The target is a cyclophilin-like domain-containing protein from Bacillota: MQILVQWNGHTIIFELNGSPAARSLYSQLPLNVEIEDYGSNEKIFYPPDELEIGDTPLTEGGEKGGLAYFAPWKDVVMYYGSFGSYNGLYDLGTAISGSEWIEELSGKILIEPAEKPV

The starting binder is an 80-residue minibinder: GEEEEVEELFEEFFARLKAEGKEPDEEVFYELFAEVLLAHLKGEKSEEELKKLQKKLWKEYTGLDDAEIDRAMFAFIISQ

The site on the target combines strand residues Y38, E42, I44, F70, D75 and V77 with loop residues G39, S40, N41, Y46, P72, W73 and F83 through N87. It is rich in aromatic rings, with acidic side chains among them. All structures and binding effects here are computed predictions, not experimental findings.

## Mutant 1: Along helix 4

The starting binder, our first parent sequence, has no reliably modelled position on the target, so its contacts are unknown. Does R71→W/A75→N/I78→T damage the interface?

Yes, predicted binding suffers. The mutant has no dependable placement either, so contacts cannot tell us why.

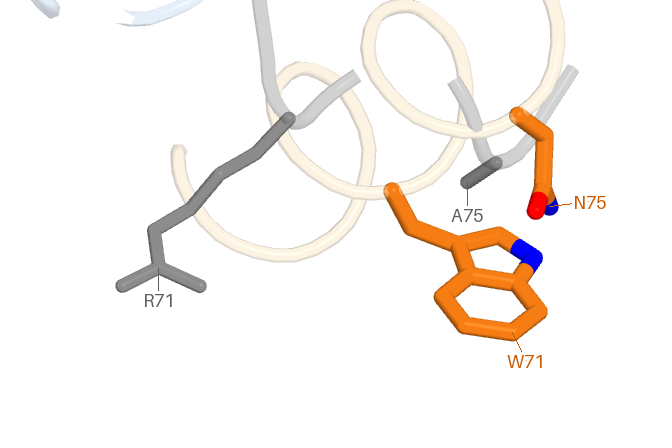
R71→W/A75→N, with the old binder overlaid on the new pose, old side chains gray and new ones orange; target residues, blue in other close-ups, are too distant to draw. In every panel, a dashed line is a polar contact in that particular model; the discussion ignores those that don't recur across predictions.

## Mutant 2: A loop and two helices

Does K22→F/L53→V/F74→Y, spanning a binder loop and helices 3 and 4, retain less affinity than the parent sequence?

No, it is predicted to retain about the same. Its position remains uncertain, and the swaps are not kept.

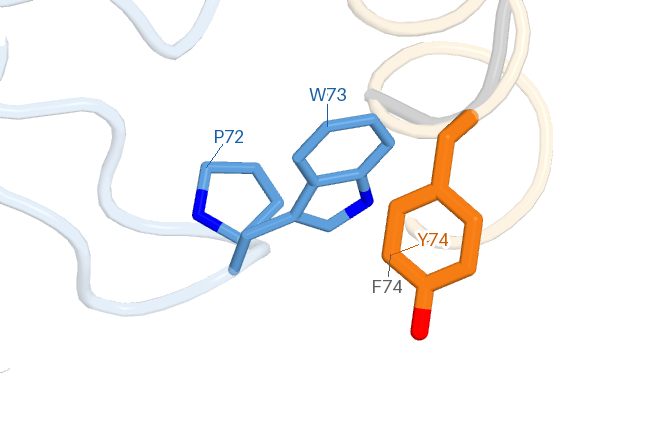
F74→Y beside target P72 and W73.

## Mutant 3: Leucines for charges

What does E26→L/R71→L, removing charges from helices 2 and 4, do to binding strength?

Computed binding strength decreases. Leucine can suit aromatic surfaces, but no clear docking arrangement emerges here.

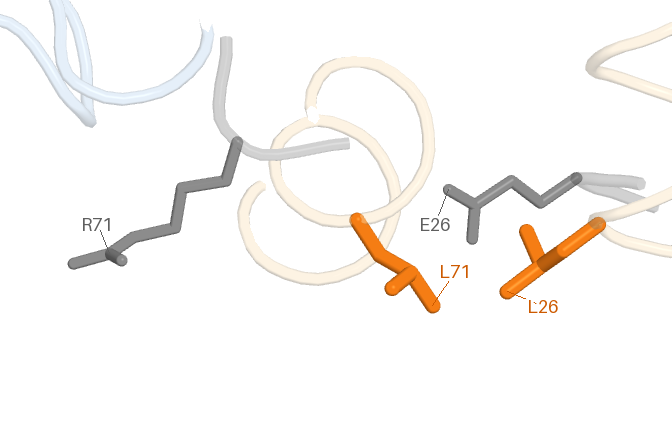
E26→L/R71→L, with the old binder overlaid on the new pose and no target residue in drawing range.

## Mutant 4: Short side chains

Would R71→A/A75→D/I78→S, all in helix 4, be a gain or a loss?

A predicted loss, again without trustworthy contacts to explain it.

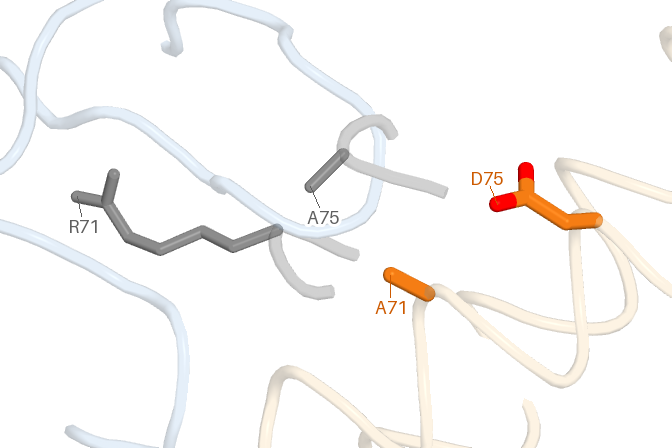
R71→A/A75→D, with the old binder superimposed on the new pose and no target residue near enough to show.

## Mutant 5: Prolines in helices

Is A39→P/A67→S/E68→P, in helices 2 and 4, an improvement on the parent sequence?

No, it is modelled as a step backward. The pose is unresolved, though proline's tendency to disrupt helices may contribute.

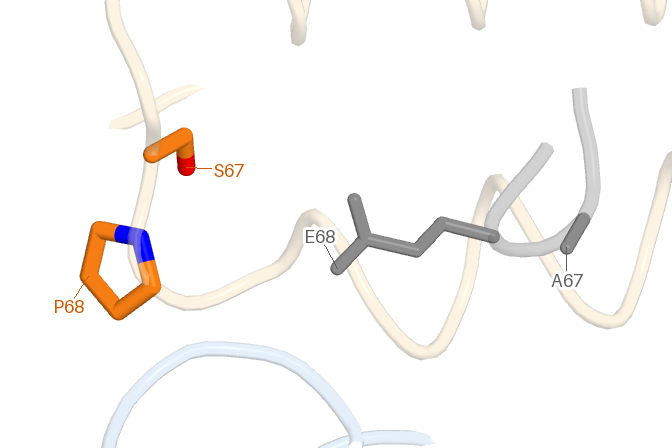
A67→S/E68→P, with the old binder overlaid on the new pose and no target residue in drawing range.

## Mutant 6: Adding hydroxyls

E26→Y/R71→Y/A75→S puts hydroxyl groups on helices 2 and 4. Does it harm the interface?

Yes, binding is expected to suffer. The added rings and hydroxyls bring no convincing fit to the target.

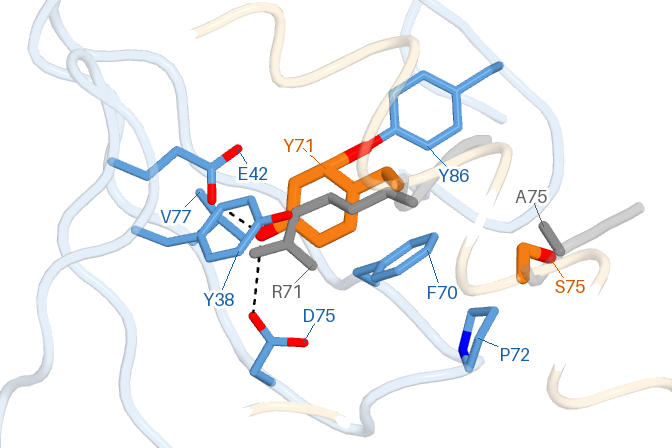
R71→Y/A75→S with target residues including Y38, E42, F70, D75 and Y86.

## Mutant 7: Threonine and glycine

Does E68→T/R71→G, in helix 4, hold less affinity than the parent sequence?

Yes, it is predicted to hold less. Its placement is uncertain, but glycine could be loosening the helix.

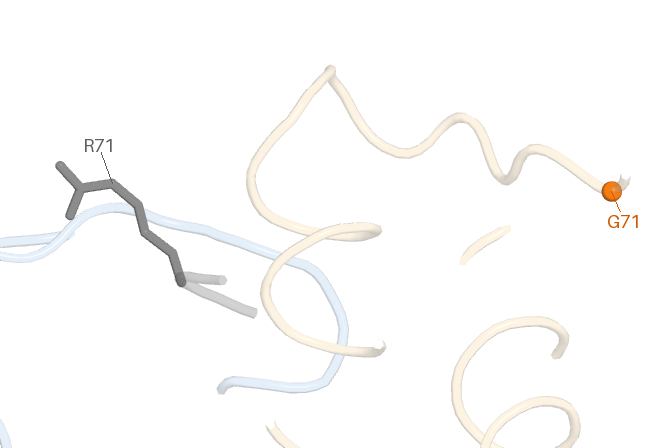
R71→G, with the old binder superimposed on the new pose and no target residue near enough to show.

## Mutant 8: Shifting an arginine

E68→V/R71→M/A72→R moves the arginine one place along helix 4. How does binding respond?

Modelled binding weakens, with no settled pose to interpret. The starting binder is still the parent sequence.

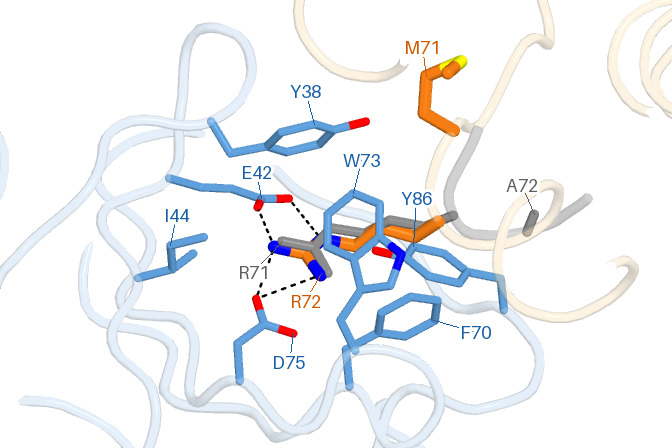
R71→M/A72→R with target residues including Y38, E42, W73, D75 and Y86.

## Mutant 9: The start of helix 4

Would A67→P/D70→V, near the beginning of helix 4, be a gain or a loss?

A large predicted gain, and this becomes the parent sequence. The binder now has a well-defined pose: its P67 rests against target Y38, G39 and E42, and its V70 against target W73.

Proline is often comfortable in a helix's first turn, and valine probably suits a tryptophan face better than charged aspartate does. The swaps arrive together, so neither can claim the credit alone.

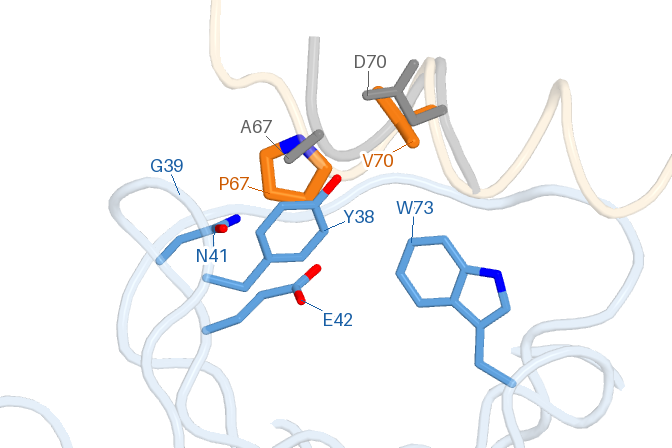
A67→P/D70→V with target Y38, G39, N41, E42 and W73.

## Mutant 10: Tyrosines on helix 4

Binder R71 now forms salt bridges with target E42 and D75 amid target Y38, F70, W73 and Y86. Binder P67 meets target Y38, G39 and E42, while binder I78 meets target P72. Does P67→Y/R71→Y/I78→L improve on this?

No, it is a large predicted step backward, and the defined pose disappears. One likely factor is that tyrosine cannot replace arginine's pairing with the acids.

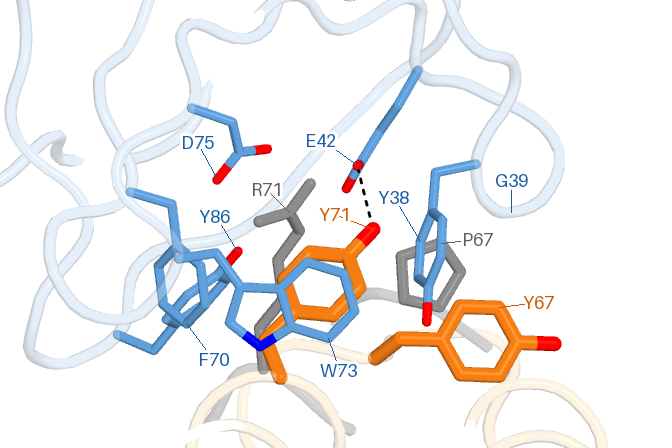
P67→Y/R71→Y with target residues including Y38, E42, W73 and D75.

## Mutant 11: Bulk and an acid

P67→L/R71→W/A72→D changes the same proline and arginine, plus an alanine lying against target Y86. Does it damage the interface?

Yes, predicted binding suffers badly, and the binder can no longer be placed reliably. Removing a positive charge while adding a negative one plausibly sits poorly with the target's acids.

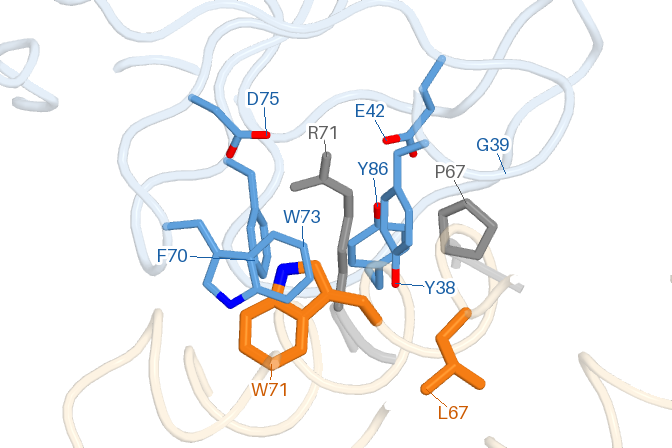
P67→L/R71→W overlaid on the parent sequence's pose, with target residues including Y38, E42, D75 and Y86.

## Mutant 12: Three hydrophobic swaps

Binder K51 hydrogen-bonds to target Y46 and touches target W73, binder E68 leans on target Y86, and binder R71 pairs with the acids. Does K51→L/E68→L/R71→M retain less affinity?

Yes, far less is predicted, and the pose becomes uncertain. Greasy side chains can cover rings, but the missing hydrogen bond and salt bridges may be what orient the binder.

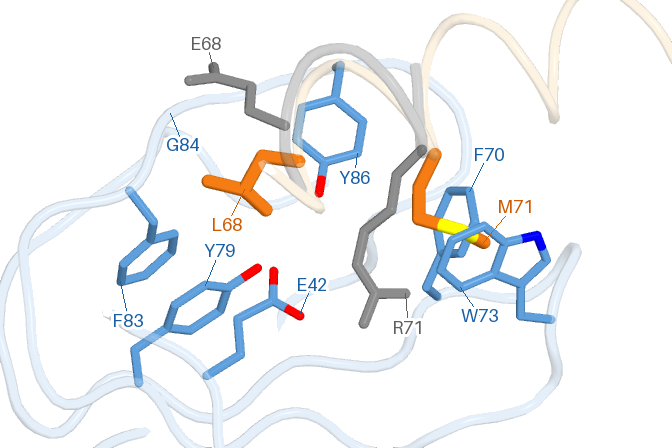
E68→L/R71→M overlaid on the parent sequence's pose, with target residues including E42, W73, F83 and Y86.

## Mutant 13: Trading charged residues

Binder R16 and K18, in helix 1, make no lasting target contact, while binder E68 touches target Y86. What is the impact of R16→K/K18→E/E68→D?

Computed binding is essentially unaffected, and the parent sequence stays. Binder D68 touches target F83 and Y86 and hydrogen-bonds to the backbone of target G84, but repulsion from nearby target E42 may offset that. Elsewhere, binder D65 reaches target G39, and binder R71 leaves target Y38.

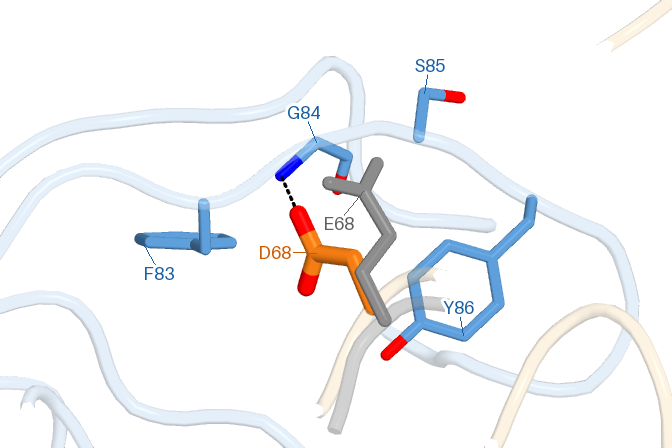
E68→D with target F83, G84, S85 and Y86.

## Mutant 14: Helices 1 and 3

Binder E5 grazes target N87, and binder K55 lies against target Y38 and W73. Would E5→H/K55→M be a gain or a loss?

Neither, by prediction, so it is not kept. Binder H5 brushes target S85 and Y86, and M55 meets the same rings as the lysine did. This suggests that position 55 contributes through its long chain more than its charge.

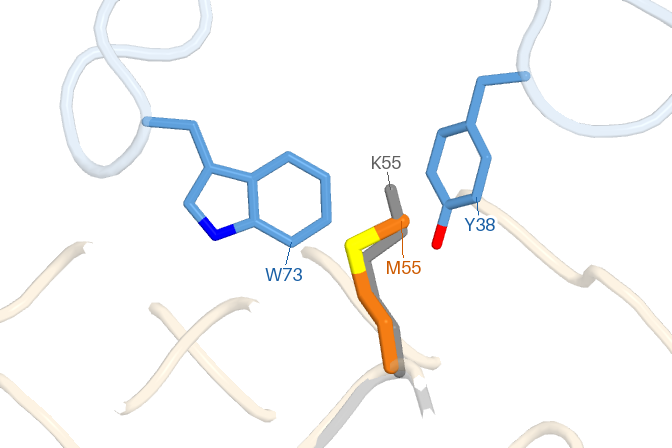
K55→M with target Y38 and W73.

## Mutant 15: Helices 3 and 4

Binder E47 skims target P72, binder E68 rests on target Y86, and binder I69 has no consistent target contact. Is E47→I/E68→D/I69→M an improvement?

Yes, a large predicted one, and it becomes the parent sequence. I47 still only skims the target, and M69 stays out of steady contact. Binder D68 again engages target F83, Y86 and the G84 backbone, close to target E42. Binder D65 trades target Y38 for contact with target G39 and a hydrogen bond to target S40. Binder P67 loses target G39, and binder R71 loses target Y38.

E68→D also appeared in mutant 13 without a net gain, so it cannot simply take the credit. The new bond to target S40 may help, but the contacts do not fully explain the jump.

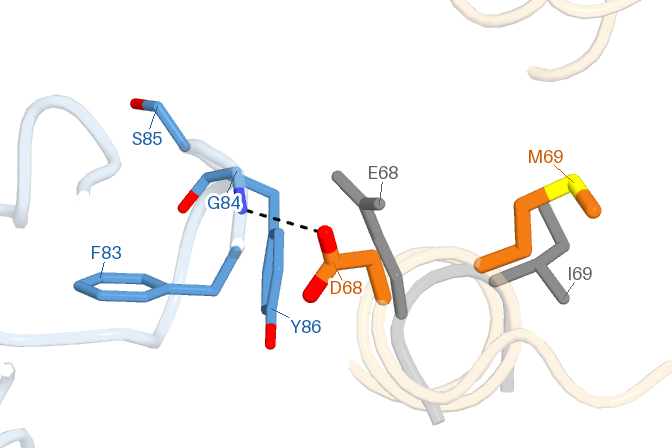
E68→D/I69→M with target F83, G84, S85 and Y86.

## Mutant 16: Alanine and glutamine

Binder P67 sits against target Y38 and E42, and binder V70 against target W73. Does P67→A/V70→Q hurt the interface?

Yes, modelled binding suffers. A67 keeps the proline's partners, but Q70 leaves target W73 to touch and hydrogen-bond with target Y38. Binder K55 also loses target W73, and binder D65 loses its bond to target S40. The new hydrogen bond probably cannot repay those losses, and proline's rigidity may be missed too.

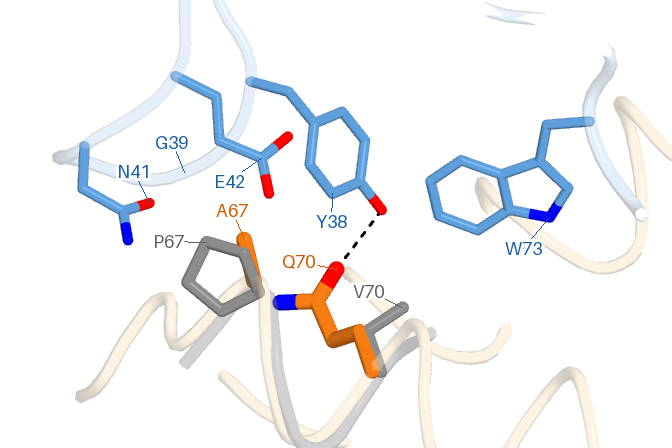
P67→A/V70→Q with target Y38, G39, N41, E42 and W73.

## Mutant 17: Close chemical relatives

Binder K51 contacts target Y46 and W73, binder R71 bridges target E42 and D75 among the rings, and binder I78 touches target P72. Does K51→R/R71→K/I78→L retain less affinity?

Yes, predicted affinity falls sharply, and no dependable pose remains. Every charge is preserved, so shape seems to matter. Lysine lacks arginine's flat, branched tip, although either of the other swaps could also be responsible.

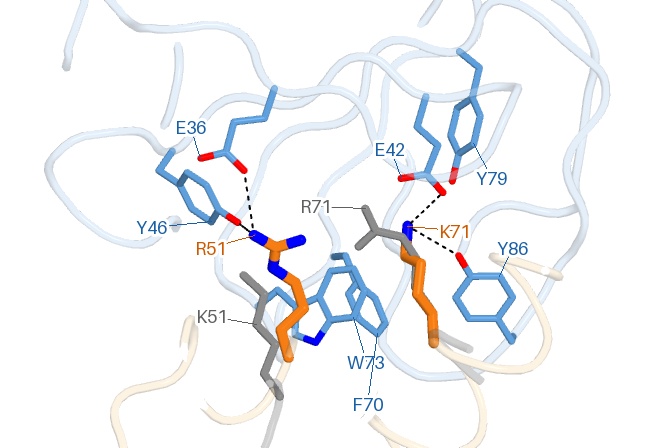
K51→R/R71→K with target residues including E42, Y46, F70, W73 and Y86.

## Mutant 18: Glycine and serine

Binder D65, in the loop before helix 4, touches target G39 and hydrogen-bonds to target S40. Binder A75 rests on target F70. Would D65→G/A75→S be a gain or a loss?

A large predicted loss. S75 keeps target F70 and adds a hydrogen bond to the backbone of target N87, but G65 makes no stable contact. Binder K55 loses target Y38 and W73, and binder K51 shifts its hydrogen bond from target Y46 to the backbone of target W73. Binder W58 and P67 pick up target Y38 and G39, respectively. A freer loop may let helix 3 slip, though the serine could contribute as well.

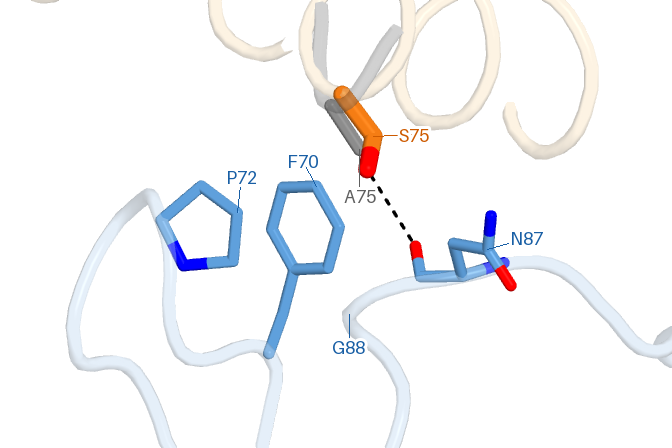
A75→S with target F70, P72, N87 and G88.

## The resulting binder

The best design overall is mutant 15, carrying E47→I/A67→P/E68→D/I69→M/D70→V: GEEEEVEELFEEFFARLKAEGKEPDEEVFYELFAEVLLAHLKGEKSIEELKKLQKKLWKEYTGLDDPDMVRAMFAFIISQ

It is predicted to bind far better than the start, with a confidently modelled interface.

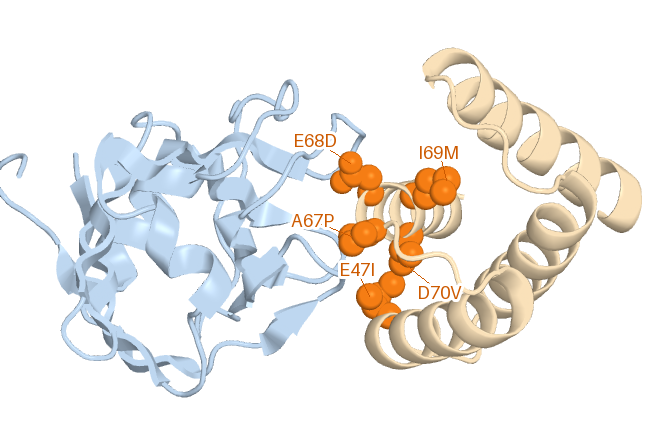
The final complex, with the target pale blue, the binder pale orange and side chains that differ from the start as orange spheres.

## What this target wants

The predictions favor an interface carried by helix 4. At its center, binder R71 pairs with target E42 and D75 amid target F70, W73 and Y86. Every mutant replacing it fares worse, though always alongside other swaps.

Around it, they favor proline at binder position 67 and a compact hydrophobic residue at 70, facing target W73. Small binder A72 and A75 fit against target Y86 and F70, respectively, while hydrophobic binder F74 and I78 cover target P72. Aspartate at binder 68 reaches the target's G84 backbone, though its own benefit is unproven. Outside helix 4, the favored design hydrogen-bonds through binder D65 to target S40 and binder K51 to target Y46, and either lysine or methionine at binder 55 can lie along target Y38 and W73.

The predictions argue against combinations that replace binder R71, even with lysine, make binder position 70 polar, or put glycine at binder 65. An added hydrogen bond appears to be a poor trade when packing against the target's aromatic rings is lost with it.